# Designing a nanobody against an ArsR-type helix-turn-helix domain

Picture a tyrosine on a strand, just after a pair of lysines, with a nanobody's side chains gathered around its ring. It belongs to our target, an HTH arsR-type domain-containing protein from Bacteria candidate phyla. However plausible they look, the structures and binding effects we will discuss are all computed, and none is measured.

Target sequence: MDIKNVKTLERVFKGVGNHNRIRILLLISEKPAITLDEIVKVMKANYYTIAEHVNRLKSAGLIIKKYQGRFVGHSLSPYGEKMVKILKGFIG

Starting nanobody: QVQLQESGGGLVQAGGSLRLSCAASGSTVSDYNMTWYRQAPGKQREWVATMLGPGDIFYASSVEGRFTLSRDNAKNTVYLQMNSLKPEDTAVYYCNLDEPDRNYWGQGTQVTVSS

Structure prediction before any mutation:
Amino acid sequence: MDIKNVKTLERVFKGVGNHNRIRILLLISEKPAITLDEIVKVMKANYYTIAEHVNRLKSAGLIIKKYQGRFVGHSLSPYGEKMVKILKGFIG
Amino acid sequence: QVQLQESGGGLVQAGGSLRLSCAASGSTVSDYNMTWYRQAPGKQREWVATMLGPGDIFYASSVEGRFTLSRDNAKNTVYLQMNSLKPEDTAVYYCNLDEPDRNYWGQGTQVTVSS
Repeated sequence: MDIKNVKTLERVFKGVGNHNRIRILLLISEKPAITLDEIVKVMKANYYTIAEHVNRLKSAGLIIKKYQGRFVGHSLSPYGEKMVKILKGFIG
Repeated sequence: QVQLQESGGGLVQAGGSLRLSCAASGSTVSDYNMTWYRQAPGKQREWVATMLGPGDIFYASSVEGRFTLSRDNAKNTVYLQMNSLKPEDTAVYYCNLDEPDRNYWGQGTQVTVSS
């Protein structure tokens, strides 16, 4: 495996490597196009803390922010889809 | 002050090609996610493709294999090469730069594909 692919894997796994970010990623997989406000409501946590976790998932390439008119939703990227499959398979 | 300028739209026959450009100033295209969206008349804005800061690229299934994102860091510009164009690709195409606390949009460029 070349160094570029290993660095990509590092970024992706570090991006999900937090219990809040795992919960958020799984939430997005179940509720596609979920908004930041909806994520905050479900997580029952500080808005800025959740926003930072969402930004880290996005920067790692695990989610895509999608604009639909005046609403902004969040969806899994191809990396995010693979990660959710891994996470669910790991715990069984 | 961040500004995005799209260009390269126009009228083209089905099966033809166009190359869209998004030139950025006031921010660096390789530091953030750069996304193309499109909006056809009477429809909602549709995600087309995203390039991550590190260079990873994701495409919508409707354009994968026909559209190619690329970037020229020296010109601070992102390109969308659109090949094998279809009438359903007709839309205004928008460039987006997504910084952590805010995002920026260009004015859009019209792409019209005649049958």

Numbering runs sequentially along each chain, without an antibody scheme. Our tyrosine is target Y67, and the binder's framework residues Y37 and W105 rest against it. The binder's CDR3 loop reaches target N55, K58, K65 and Y67, while CDR2 covers R11, G61, I64 and the stretch from S77 to Y79. Each variant is built on, and compared with, the best design so far, which we call the parent sequence.

## L52N and F58S

We begin with two changes in CDR2. Binder L52 lies against target G61, and binder F58 spans I64, S77, P78 and Y79. The result is a large predicted loss. No reliable docked arrangement emerges, probably because small polar side chains cover this largely nonpolar surface poorly, though we cannot divide the blame.

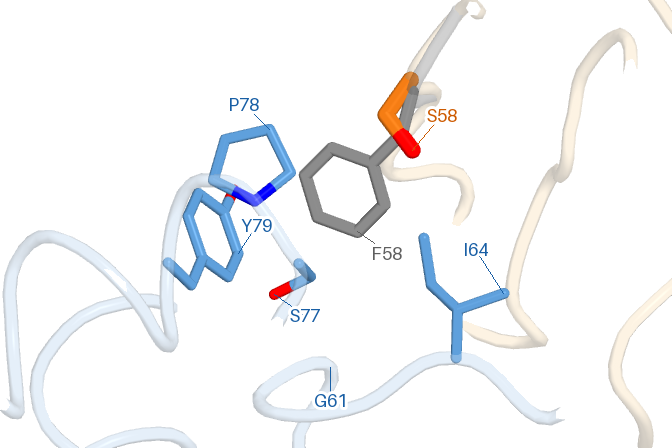
F58S laid onto the parent's pose, with the old side chain gray, the new one orange, and target G61, I64, S77, P78 and Y79 blue. In every panel, a dashed line is a polar contact in that particular model; a bond that most other predictions lack is treated as absent in the text.

## N103D

In CDR3, binder N103 leans on target Y67 and hydrogen-bonds to it. With aspartate here, the variant ranks higher and becomes the parent sequence. D103 keeps both interactions and adds a salt bridge to target K65. The likely advantage is a negative charge beside a lysine, with almost no change of shape.

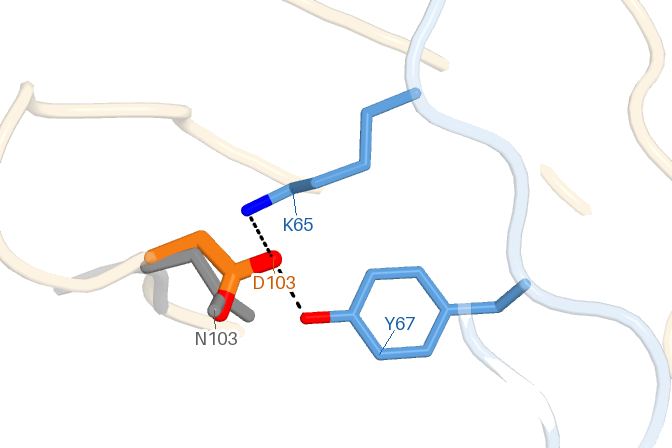
N103D beside target K65 and Y67.

## L52I and D103W

Now the binder leucine over target G61 becomes isoleucine, and the aspartate linking K65 and Y67 becomes tryptophan. This pair underperforms badly in silico. I52 still meets G61, but W103 lies against target K65 and V72 without the salt bridge or hydrogen bond. New framework contacts, from binder Q44 to target G69 and binder R45 to Y67, do not compensate. The missing polar links are a plausible cause, although isoleucine may contribute.

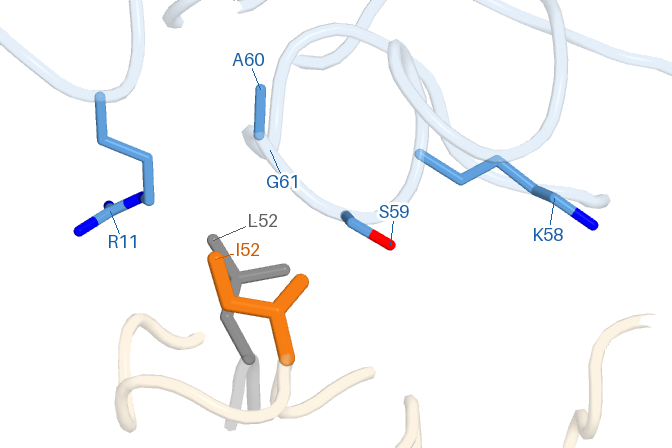
L52I with target R11, K58, S59, A60 and G61.

## D56S

Binder D56, in CDR2, forms a salt bridge with target R11 and both touches and hydrogen-bonds to Y79. Serine ranks far lower. It hydrogen-bonds to target T8 instead, and the pose shifts. Binder N33 picks up R11 and S59, but across the interface binder D98 loses its bridge to K65 and D103 its hydrogen bond to Y67. We can infer that the aspartate helps hold the whole nanobody in register.

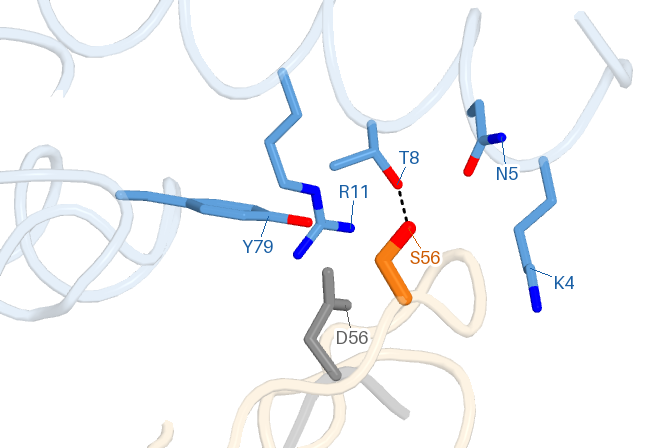
D56S near target T8, R11 and Y79.

## F58W

What about tryptophan in place of binder F58, the ring spanning target I64, S77, P78 and Y79? The predicted loss is large. W58 retains P78 and Y79 but gives up I64 and S77. The bigger ring apparently cannot settle into the same space, so aromatic character alone seems insufficient.

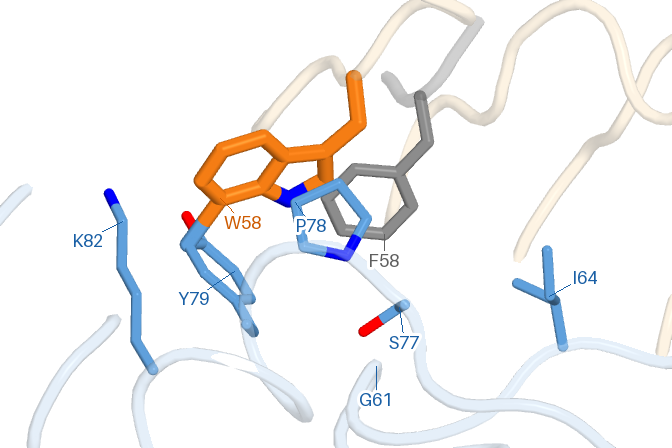
F58W with target I64, S77, P78 and Y79.

## D98T and P100D

Back in CDR3, binder D98 pairs with target K58 and K65, and the backbone of binder P100 hydrogen-bonds to N55. With threonine and aspartate in their places, the variant ranks much lower, and its placement is uncertain. Removing the acid between the lysines is a reasonable suspect, but losing proline may also loosen the loop.

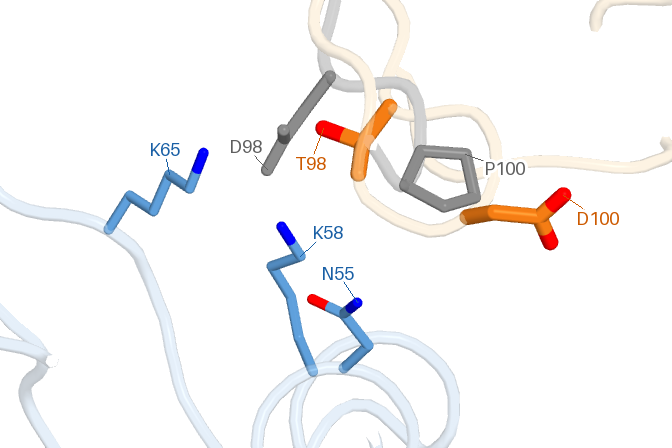
D98T and P100D with target N55, K58 and K65.

## P54A and D98E

Here binder P54, which touches target R11, becomes alanine, and D98, bridging K58 and K65, lengthens to glutamate. We get a predicted gain, and both changes enter the parent sequence alongside D103. A54 still touches R11, while E98 keeps the salt bridge to K58 and simply rests against K65. These contacts do not explain the improvement, and neither change can claim it alone.

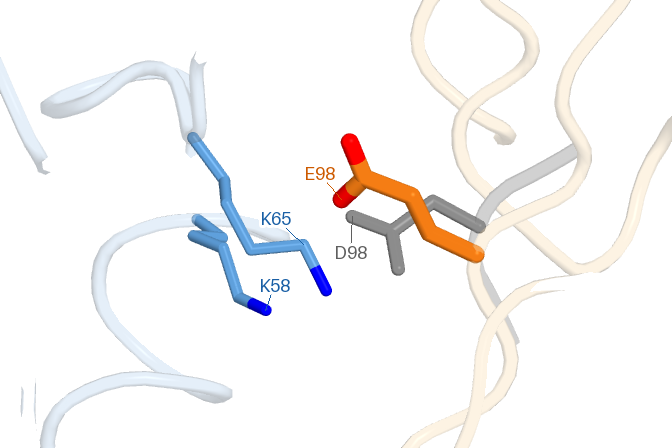
D98E with target K58 and K65.

## D31I and E98D

Binder D31, in CDR1, has no lasting target contact. It becomes isoleucine, while E98, paired with target K58 and touching K65, returns to aspartate. The ranking is essentially unchanged, so the parent sequence stays. I31 finds no steady partner either, and D98 again bridges both lysines. Either acid seems workable at position 98.

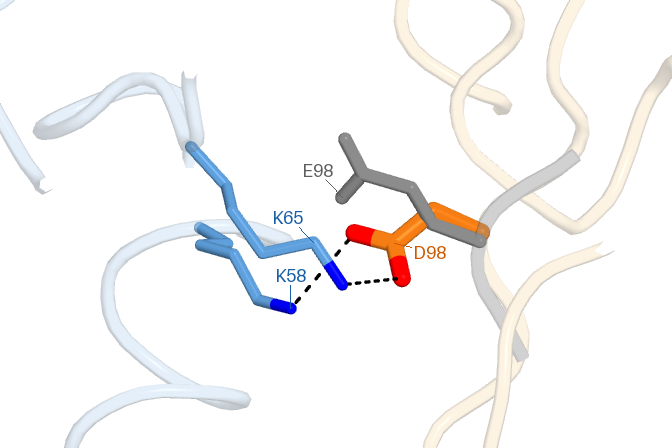
E98D with target K58 and K65.

## P100N

Binder P100 hydrogen-bonds to target N55 through its backbone. Asparagine brings no appreciable predicted gain or loss, and we keep proline. N100 only grazes N55 and K58, but neighboring binder D101 now hydrogen-bonds to N55. One contact may be standing in for the other.

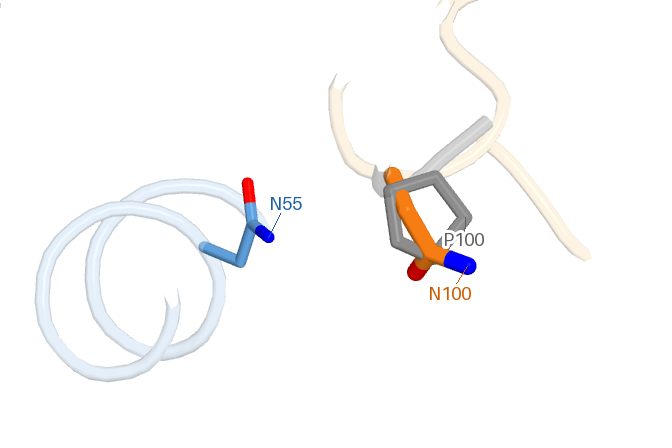
P100N beside target N55.

## A54L and D103N

Next, binder A54 beside target R11 grows to leucine, and D103, which engages K65 and Y67, reverts to asparagine. The variant falls far below the parent sequence in silico, with no dependable pose. Reversion removes a useful charge, but the starting design docks with N103, so crowding by leucine near R11 may add to the damage.

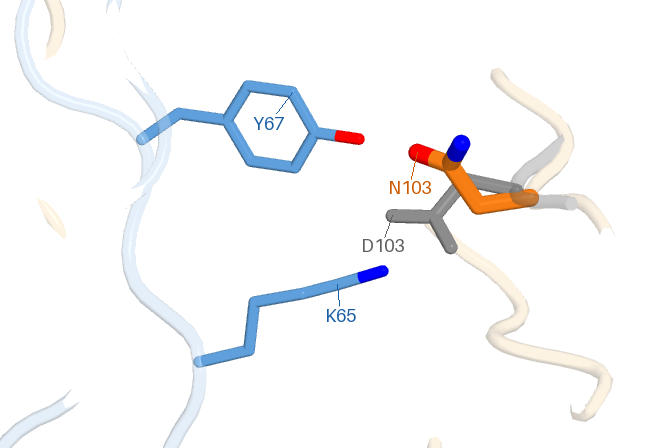
D103N laid onto the parent's pose, with target K65 and Y67.

## A54E and F58L

This time glutamate replaces the binder alanine beside target R11, and leucine replaces the ring that reaches from I64 to Y79. A large predicted loss follows. E54 does form a salt bridge with R11, but L58 touches only G61 and Y79, and binder Y37 loses its hydrogen bonds to the backbone of target K65 and Y67. Poorer seating probably outweighs the new charge pair, though neither change is tested alone.

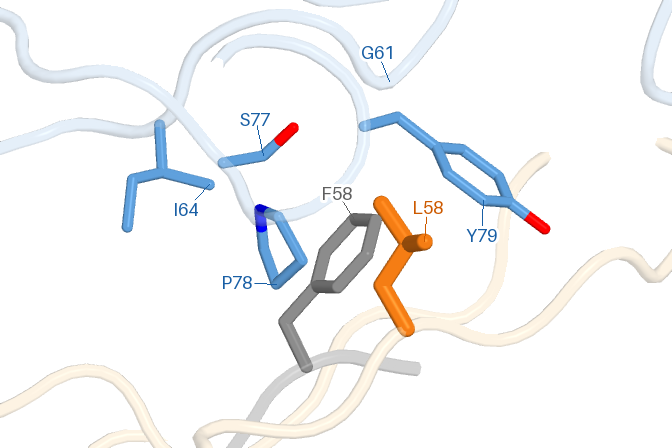
F58L with target G61, I64, S77, P78 and Y79.

## L52Q and D56A

Binder L52 covers target G61, and binder D56 holds R11 and Y79. Changed to glutamine and alanine, they give a variant that underperforms severely in silico and cannot be placed with confidence. Alanine offers neither charge nor a side-chain hydrogen bond, so this agrees with D56S and leaves glutamine's share unknown.

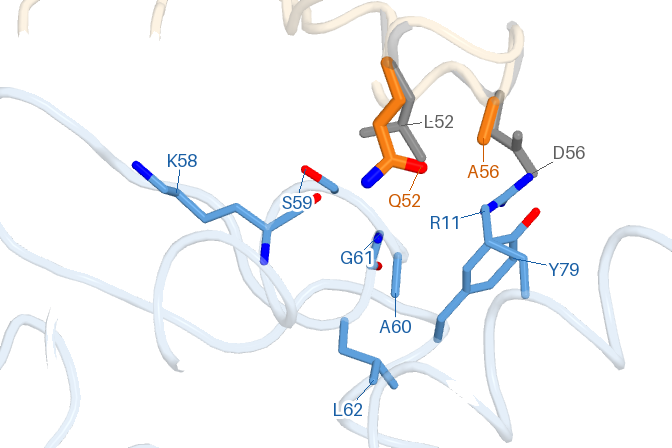
L52Q and D56A laid onto the parent's pose, with target R11, G61 and Y79.

## T50L and L52F

Two CDR2 side chains now get bulkier: binder T50, which just brushes target I64, and L52, over G61. The variant ranks far lower. L50 does contact I64, and F52 still meets G61, but binder F58 loses I64 and S77, and binder N33 loses its hydrogen bond to the backbone of target K58. The added bulk seems to displace existing contacts.

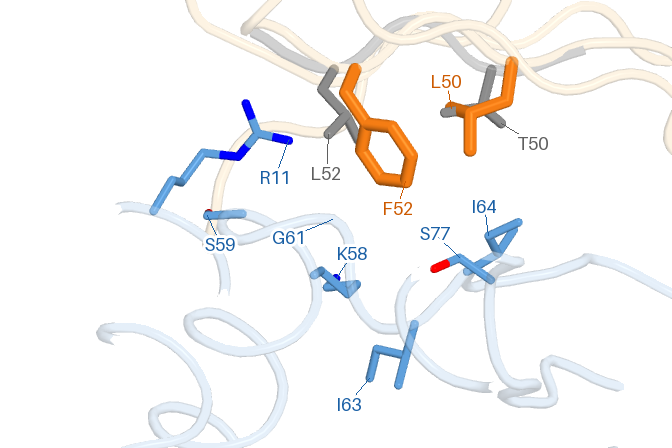
T50L and L52F with target K58, G61, I64 and S77.

## D103A

Alanine alone replaces binder D103, the partner of target K65 and Y67. The predicted loss is severe, and no trustworthy pose remains. Asparagine, which still hydrogen-bonds to Y67, supports docking in the starting design, so the likely problem is losing that bond and the charge together.

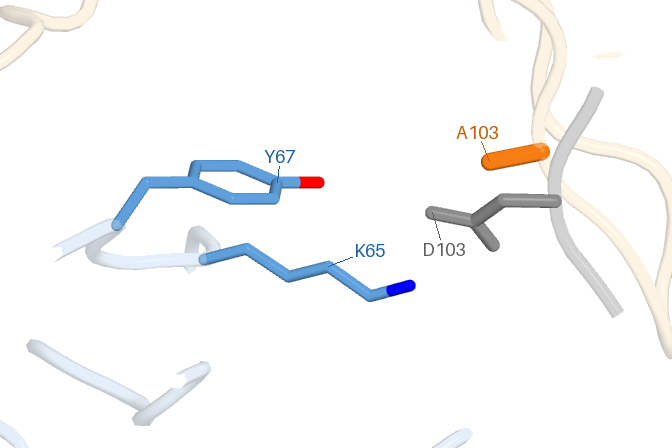
D103A with target K65 and Y67.

## T50R

Binder T50, in faint contact with target I64, becomes arginine. This variant ranks much lower, without a convincing docked structure. A long, positive side chain probably suits neither the limited room nor the nearby target lysines K58 and K65.

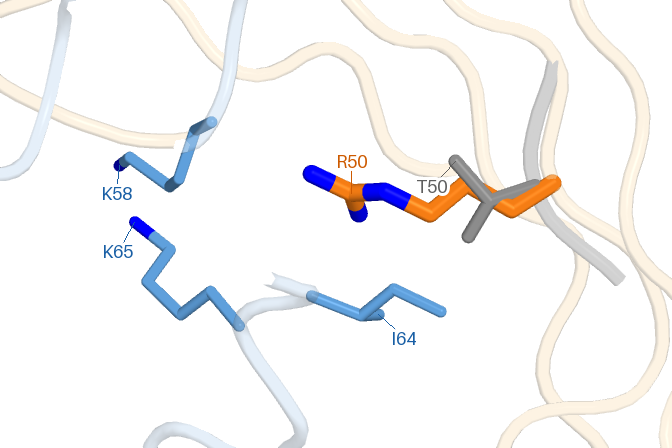
T50R laid onto the parent's pose, with target K58, I64 and K65.

## F58V and P100I

Valine replaces binder F58, which covers target I64, S77, P78 and Y79, and isoleucine replaces P100, whose backbone binds N55. The pair heavily underperforms in silico, and its binding mode is unresolved. Since position 100 tolerates asparagine, suspicion falls on valine being too small, although isoleucine is not cleared.

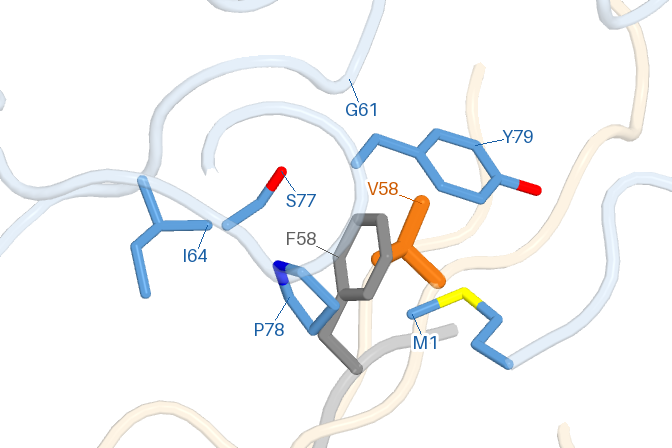
F58V with target I64, S77, P78 and Y79.

## The design with P54A, D98E and N103D

The best design overall carries P54A, D98E and N103D. It ranks higher than the starting nanobody and has a confidently modelled interface, though whether it really binds is unknown.

Final sequence: QVQLQESGGGLVQAGGSLRLSCAASGSTVSDYNMTWYRQAPGKQREWVATMLGAGDIFYASSVEGRFTLSRDNAKNTVYLQMNSLKPEDTAVYYCNLEEPDRDYWGQGTQVTVSS

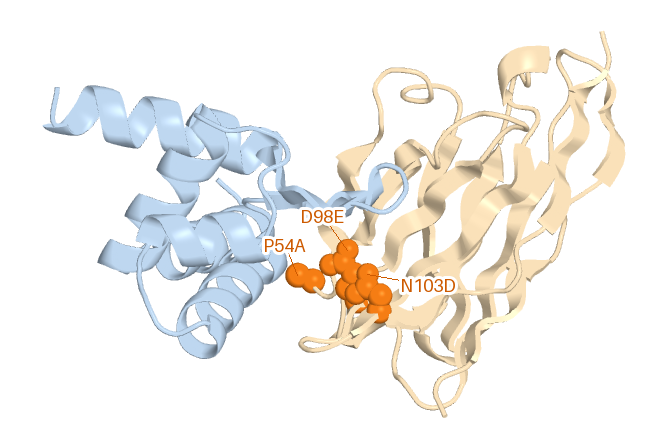
The whole final complex, with the target pale blue, the binder pale orange and the side chains that differ from the start as orange spheres.

So what does this target want? The predictions favor acids facing its basic residues: aspartate at binder 56 for target R11 and Y79, aspartate at 103 for K65 and Y67, and either acid at 98 for K58. They favor phenylalanine at binder 58, across target I64, S77, P78 and Y79. They also favor keeping leucine at 52 over target G61, although that position is never changed alone. The framework completes the interface, with binder Y37, W47 and W105 along the target strand from I64 to Y67.

Modest side chains, threonine and alanine, appear to suit binder positions 50 and 54, while 31 and 100 show some latitude. The predictions argue against stripping away the acids, resizing the ring at 58, or adding bulk or positive charge at 50. Above all, they disfavor buying a new contact at the cost of those that already seat the nanobody.